Editing a nanobody against ribosome-binding factor A

Target, ribosome-binding factor A from the Terrabacteria group: MKPKQAEIAVARTLTAAIAELKDPRVPLIVTVERVQISPDLTQAKVFVSSLGEVAPLLEALQHARGHLQREVARALNLRRTPVLEFLEAGQSPFA

Starting nanobody: QVQLVESGGGSVQAGGSLRLSCAASGSVFNILVMGWYRQAPGKQRELVAAIKRSGTTYYADFVKGRFTISRDNAKNTVYLQMNSLKPEDTAVYYCKAYSLSSSEGPIEATYWGQGTQVTVSS

Computed backbone of the complex, before any changes:
């Protein structure tokens, strides 16, 4: 799998998985703005945004990190679960 | 790729009830959130209620327990039960869907219904 294809697949997988989280710190809509994945697919930086405060969102994503990593590994059919780092991307408008 | 059809609008006296429906078709598996927005004349469109695919709900503060959003998964239909209606609830109500899109374009897409009029008279 080429790195660009992996970044798109991670972004799509996380968009869906984050939407399924029940943690009240996760707002109604969370945008995965971009993903930067290592060439060996072992690490990924995930840049997220929302209309609400980003700090509670990042705390919730860190709490769910193991689950989200397993979802990515399953979706990409990876032998090893990639390590995810969640970062603030900046402003992202959505009502 | 996703089509939304609203129904259930109409006229009602203050204190009455209406139930809005939004039937989704097309790539319904990709839908992550569905919800209702409203727009009164001269006002901006505002979120009323939303339901995630997980079943988690959100309500705007002005709803104050008067409206309930629900989903019938077998029919791919979302409902807005509107009770204790007030004249200030008069608006066009729009269904909105937030979904995943194709892998080569933007990750997400937004779809709107055509709107259904709700009129509440004193």
């Amino acid at each position: 799998m080429k790195p660009k294809q992996a970044e798109i697949a991670v972004a799509r997988t996380l968009t869906a998985a984050i939407a399924e989280l029940k943690d009240p710190r996760v707002p109604l809509i969370v945008t995965v703005e971009r993903v930067q994945i290592s060439p060996d697919l072992t690490q990924a930086k995930v840049f997220v945004s929302s209309l609400g405060e980003v700090a509670p969102l990042l705390e919730a994503l860190q709490h769910a990190r193991g689950h989200l990593q397993r979802e990515v590994a399953r979706a990409l059919n990876l032998r090893r679960t990639p390590v995810l780092e969640f970062l603030e991307a900046g402003q992202s408008p959505f009502a | 790729q996703v089509q939304l059809v609203e129904s259930g609008g109409g006229s009602v006296q203050a204190g009455g009830s209406l139930r809005l429906s939004c039937a989704a078709s097309g790539s319904v598996f990709n839908i992550l959130v569905m919800g209702w927005y409203r727009q009164a004349p001269g006002k901006q469109r505002e979120l009323v209620a939303a339901i995630k695919r997980s079943g988690t709900t959100y309500y705007a503060d002005f709803v104050k327990g008067r409206f309930t959003i629900s989903r019938d998964n077998a029919k791919n239909t979302v409902y807005l039960q509107m009770n204790s209606l007030k004249p200030e609830d008069t608006a066009v109500y729009y269904c909105k869907a937030y979904s995943l899109s194709s892998s080569e374009g933007p990750i997400e897409a937004t779809y709107w219904g055509q709107g259904t009029q709700v009129t509440v008279s004193s």

The site comprised a target helix, running through Arg12, Thr15 and Glu20, and the loop and strand that follow it, where Leu28 and Ile29 offered a hydrophobic patch. All three of the nanobody's binding loops, CDR1 to CDR3, touched this surface. Numbering is sequential along each chain, with no antibody scheme, and residues are the nanobody's unless labelled as the target's. All structures and binding effects here were computed, not measured.

1. The starting nanobody, as the first working design, received Ser101 to Ala and Gly105 to Ser in CDR3. Ser101's backbone had hydrogen-bonded to target Arg12, while Gly105 had no stable contact. What the pair produced was far weaker predicted binding, and it was dropped. No reliable pose emerged, though either edit may have disturbed the loop's shape.

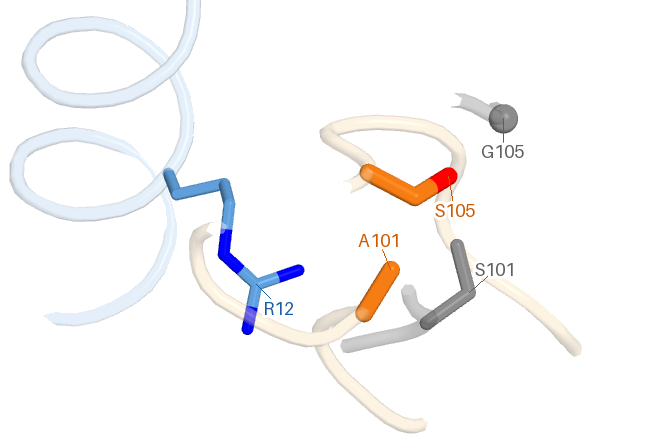
Ser101 to Ala and Gly105 to Ser, overlaid on the earlier pose near target Arg12, with old side chains gray, new ones orange and target residues blue. These views use one predicted model apiece and draw its polar contacts as dashes; the discussion ignores those that don't recur across predictions.

2. Ser101 to Ile came with Ser103 to Tyr, at a position that had only grazed target Arg12. When these entered the working design, predicted binding was greatly weakened, and neither was kept. The nanobody could not be placed with confidence, perhaps because the loop needed serine at 101 or could not accommodate the added bulk.

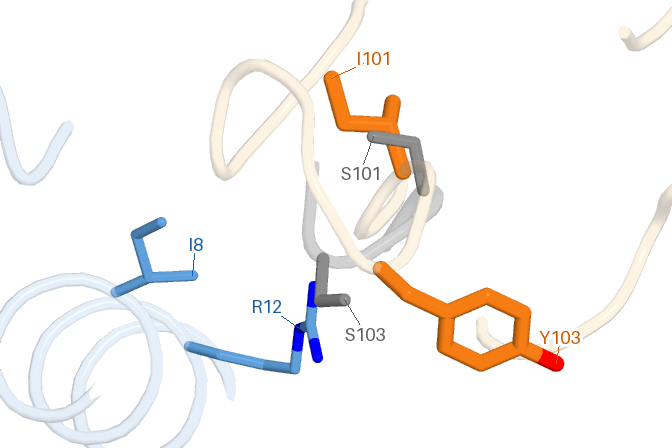
Ser101 to Ile and Ser103 to Tyr, with target Ile8 and Arg12.

3. Ser54 to Ile in CDR2 was paired with Tyr98 to Phe in CDR3. Ser54 had rested against target Glu20 and hydrogen-bonded to it through the backbone, while Tyr98 lay against target Ile29. For predicted binding, the pair was about neutral, so the working design stood. Ile54 lost the hydrogen bond but touched target Glu20 and Lys22, and Phe98 kept the ring's contact. Elsewhere, Leu100 gained target Arg12 and Ile107 lost target Thr15, so gains and losses may have cancelled.

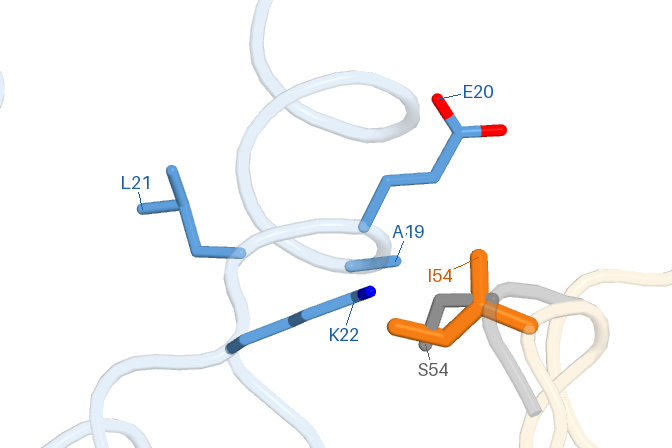
Ser54 to Ile, with target Ala19 through Lys22.

4. Leu32 to Trp in CDR1 accompanied Ser101 to Gly. Leu32 had sat against target Ala16 and Ala19, and Ser101 had bonded to target Arg12. The computed call was far worse, and both were discarded. No dependable pose was found. Tryptophan may have been too large to lie against the helix, or glycine may have loosened CDR3.

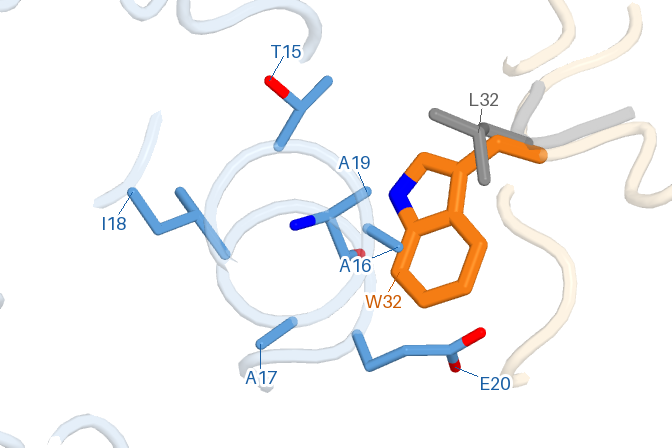
Leu32 to Trp, overlaid on the earlier pose beside target Thr15 through Glu20.

5. Lys52 to Tyr was combined with Ser103 to Lys. Lys52 had leaned on target Leu28 and hydrogen-bonded to the backbone of target Pro27, while Ser103 brushed target Arg12. Predicted affinity afterwards was sharply reduced, and the design was set aside. Its pose was uncertain, but a rigid ring may have fitted poorly where lysine reached the target loop, and Lys103 may have been repelled by target Arg12.

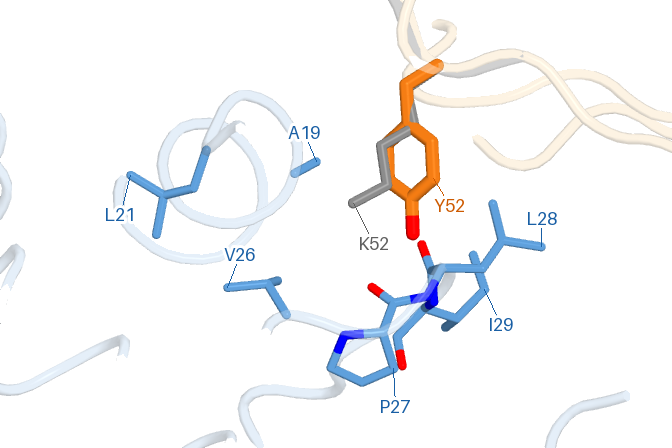
Lys52 to Tyr, overlaid on the earlier pose near target Ala19, Pro27 and Leu28.

6. Leu100 to Val shortened a side chain that touched target Thr15, and Ser103 to Arg lengthened one at the edge of target Arg12. The predicted consequence was much weaker binding, so neither stayed. Without a trustworthy pose, lost hydrophobic reach and repulsion between arginines both remained possible causes.

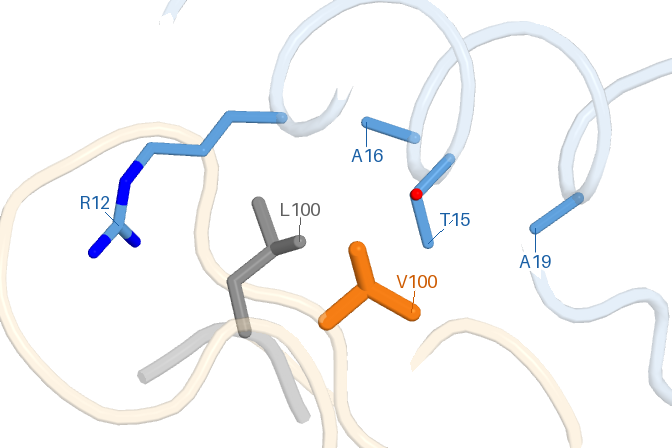
Leu100 to Val, with target Arg12, Thr15, Ala16 and Ala19.

7. Tyr98 to Phe returned, now with Pro106 to Arg. Tyr98 had contacted target Ile29, and Pro106 had no lasting partner. These edits produced tighter predicted binding and became part of the working design. Phe98 touched target Thr15 as well as Ile29, Arg106's backbone hydrogen-bonded to target Arg12, and Leu100 also met that arginine. Unlike proline, arginine has a backbone NH and can flex, which may have helped CDR3 settle on the helix, though neither edit was tested alone.

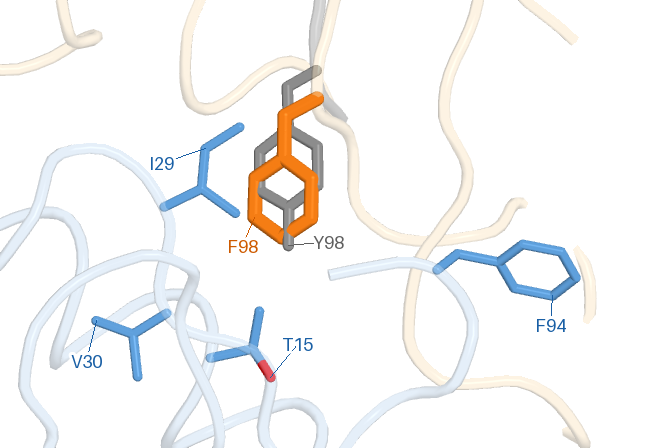
Tyr98 to Phe, with target Thr15, Ile29, Val30 and Phe94.

8. Ser54 to Ile was tried with Ser99 to Gly. Ser54 by now only skimmed target Glu20 and Lys22, and Ser99 had no consistent contact. With both introduced, modelled binding improved, and they were carried forward. Ile54 rested on target Glu20, Tyr58 gained contact with target Leu28, and Gly99 still had no steady partner. Unlike in design 3, Ser54 had no hydrogen bond to lose, so a larger side chain may have been a net gain. Glycine might also have eased the CDR3 backbone.

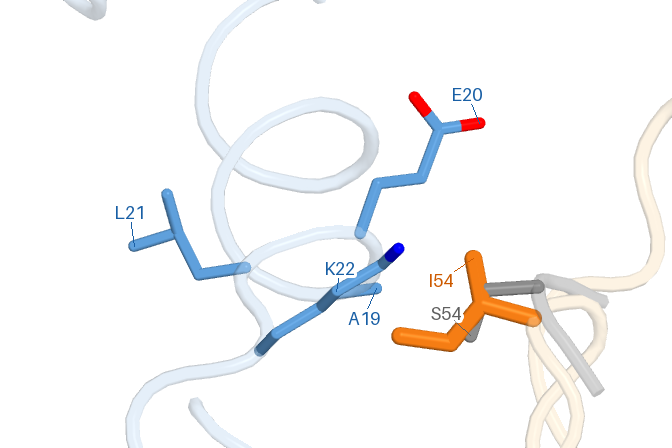
Ser54 to Ile, beside target Ala19, Glu20, Leu21 and Lys22.

9. Arg53 to Asp reversed the charge of a residue salt-bridged to target Glu20, and Gly105 to Arg enlarged one that grazed target Ile8. For predicted binding, this was highly detrimental, and the edits were dropped. No convincing pose remained. Setting one carboxylate against another was a likely cause, although Arg105 may have contributed.

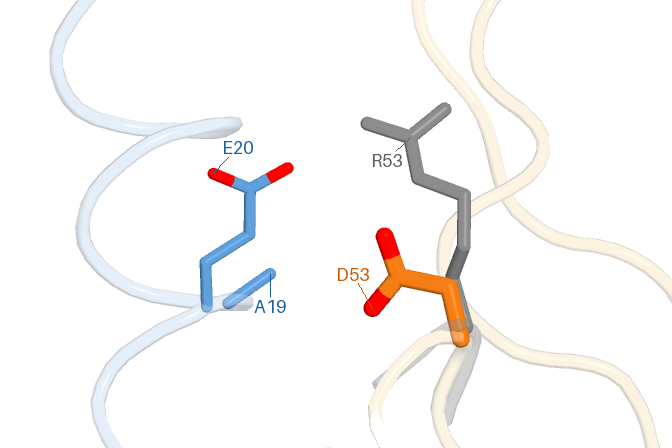
Arg53 to Asp, overlaid on the earlier pose by target Ala19 and Glu20.

10. Ser102 to Val came with Glu108 to Gln. Ser102 had no stable contact, and Glu108 only just reached target Thr31 and Val32. The computed call was no real difference, leaving the working design in place. Val102 stayed unengaged, whereas Gln108 lay against target Thr31 and hydrogen-bonded to target Thr15 and the backbone of target Val32. The contacts did not explain why no gain followed.

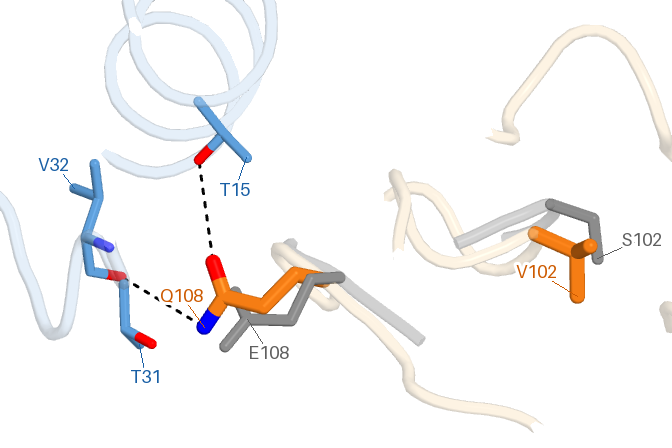
Glu108 to Gln and Ser102 to Val, with target Thr15, Thr31 and Val32.

11. Glu108 to Gln, at the fringe of the target strand, was next paired with Ser103 to Asp. Ser103's backbone had by this stage bonded to target Arg12. Predicted affinity after these edits was improved, and this became the working design. Asp103 retained the backbone bond, and Gln108 again linked the target's helix and strand, a role suited to an amide that both donates and accepts hydrogen bonds. The contrast with design 10 suggested that Asp103's charge complemented target Arg12, or that Val102 had masked a benefit of Gln108.

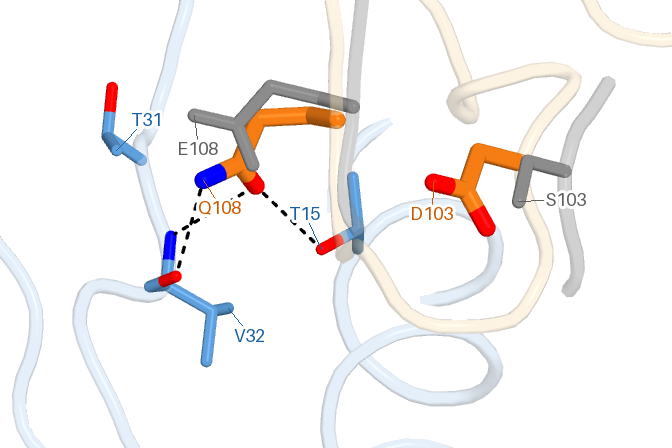
Glu108 to Gln and Ser103 to Asp, with target Thr15, Thr31 and Val32.

12. Leu32 to Val was combined with Gly105 to Ala. Leu32 had spanned target Thr15, Ala16 and Ala19, while Gly105 brushed target Ile8. The consequence was greatly weakened binding in the prediction, and both were discarded. Val32 reached only target Ala19, while Ala105 remained marginal, so reduced coverage of the helix was the likelier cause.

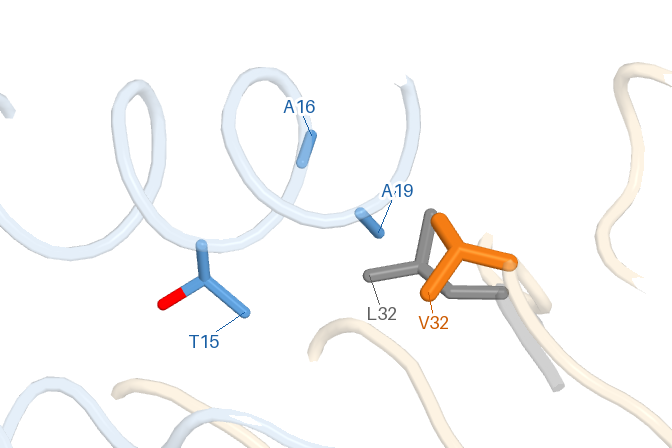
Leu32 to Val, with target Thr15, Ala16 and Ala19.

13. Asp103 to Phe and Gly105 to Thr replaced, respectively, a backbone partner of target Arg12 and a faint contact of target Ile8. What they produced was essentially unaltered predicted binding, and the working design stood. Both contacts persisted. This argued against a need for negative charge at 103, and the tolerance of threonine at 105 pointed further toward Val32 as the trouble in design 12.

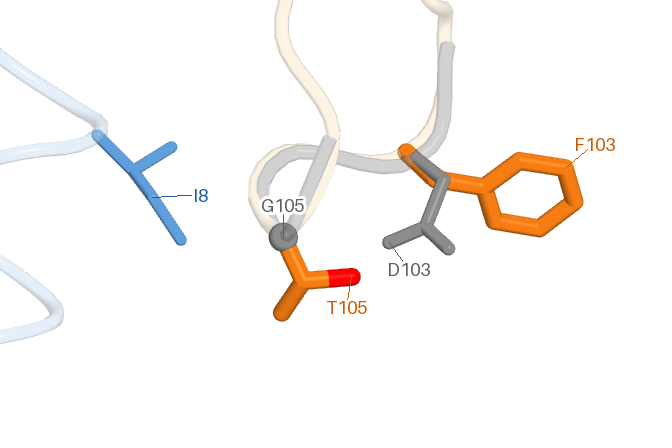
Asp103 to Phe and Gly105 to Thr, with target Ile8.

14. Val33 to Gln accompanied Gln108 to Ile. Val33 had pressed against target Leu28, and Gln108 had engaged target Thr15, Thr31 and Val32. When these were introduced, predicted binding fell steeply, and neither was kept. The pose was unresolved, but both plausibly mismatched their surroundings, one bringing a polar group to a hydrophobic patch and the other removing a hydrogen-bonding amide.

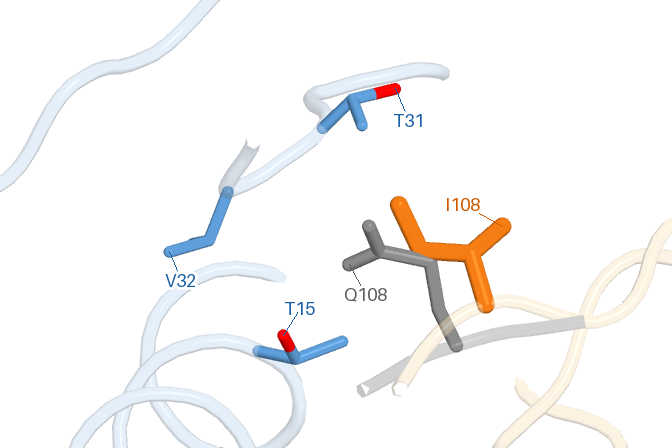
Gln108 to Ile, with target Thr15, Thr31 and Val32.

15. Leu100 to Met was paired with Ile107 to Leu. Leu100 had touched target Arg12 and Thr15, while Ile107 lay on target Ala11 and Arg12, with a backbone bond to the latter. For modelled binding, the pair was strongly detrimental and was dropped. Met100 kept its contacts and Gln108 settled against target Thr15, but Leu107 now met target Ile8 and Ala11 and lost its hold on target Arg12. That loss may explain the cost of such conservative edits.

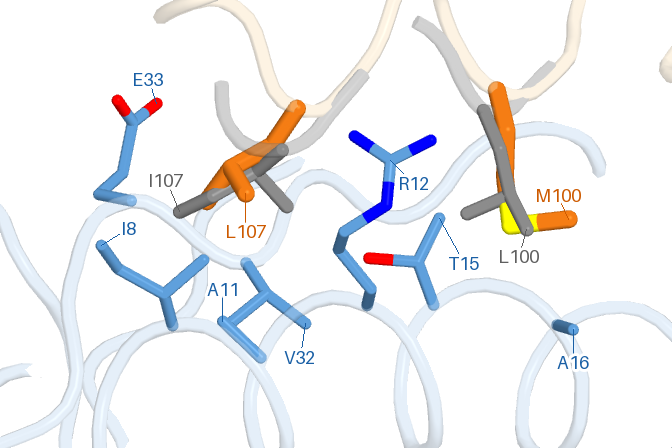
Ile107 to Leu and Leu100 to Met, with target residues including Ile8, Ala11, Arg12 and Thr15.

16. Leu32 to Trp was tried with Ser101 to Asp. Leu32 had covered target Thr15, Ala16 and Ala19, and Ser101's backbone still bonded to target Arg12. The computed call was far worse, so the working design was retained. No reliable pose emerged, and as in design 4, crowding at 32 could not be separated from a disturbance at 101.

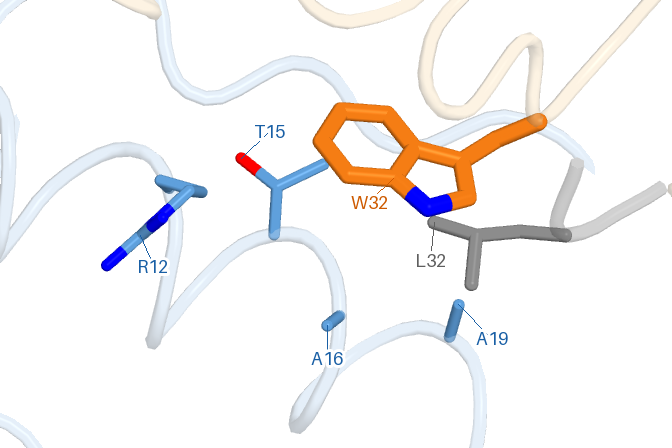
Leu32 to Trp, with target Arg12, Thr15, Ala16 and Ala19.

17. Leu32 to Thr and Arg53 to Asn put smaller polar residues in place of the leucine on the target helix and the arginine paired with target Glu20. Expected affinity afterwards was greatly reduced, and the edits were not kept. The nanobody had no well-defined placement, plausibly because it had given up both hydrophobic contact and a salt bridge.

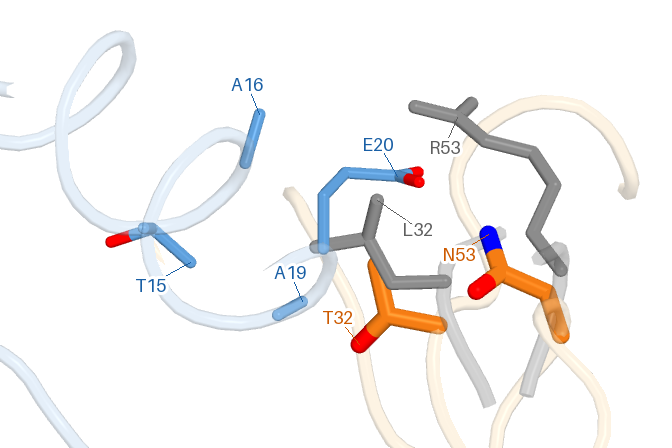
Leu32 to Thr and Arg53 to Asn, with target Thr15, Ala16, Ala19 and Glu20.

The best overall was design 11, which had a confidently modelled interface and far better predicted binding than the start. It carried Ser54 to Ile, Tyr98 to Phe, Ser99 to Gly, Ser103 to Asp, Pro106 to Arg and Glu108 to Gln.

Final nanobody: QVQLVESGGGSVQAGGSLRLSCAASGSVFNILVMGWYRQAPGKQRELVAAIKRIGTTYYADFVKGRFTISRDNAKNTVYLQMNSLKPEDTAVYYCKAFGLSSDEGRIQATYWGQGTQVTVSS

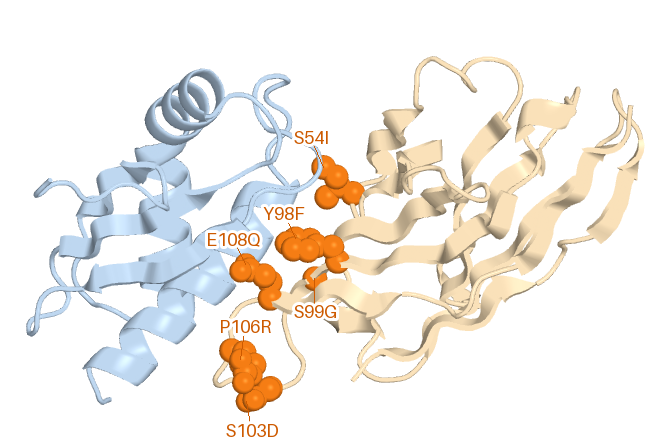
The whole final complex, with the target pale blue, the nanobody pale orange and side chains that differ from the start as orange spheres.

Against this target, the predictions favored well-fitted hydrophobic side chains: Leu32, Leu100 and Ile107 along the helix, Phe98 between target Thr15 and Ile29, and Val33, Leu47, Ala50 and the long chain of Lys52 around target Leu28. They also favored a positive Arg53 and a nonpolar Ile54 at target Glu20, an amide at 108 reaching the strand, and a CDR3 backbone that bonded to target Arg12 through positions 101, 103, 106 and 107. Positions 102, 103 and 105 accepted some variety.

Because edits came in pairs, the cautions are inferences. The predictions disfavored enlarging or shrinking Leu32, making 33 polar or 108 hydrophobic, removing the positive residues at 52 and 53, and reshaping Leu100 or Ile107. Every design that replaced Ser101 or put a positive charge at 103 was also predicted to bind far more weakly.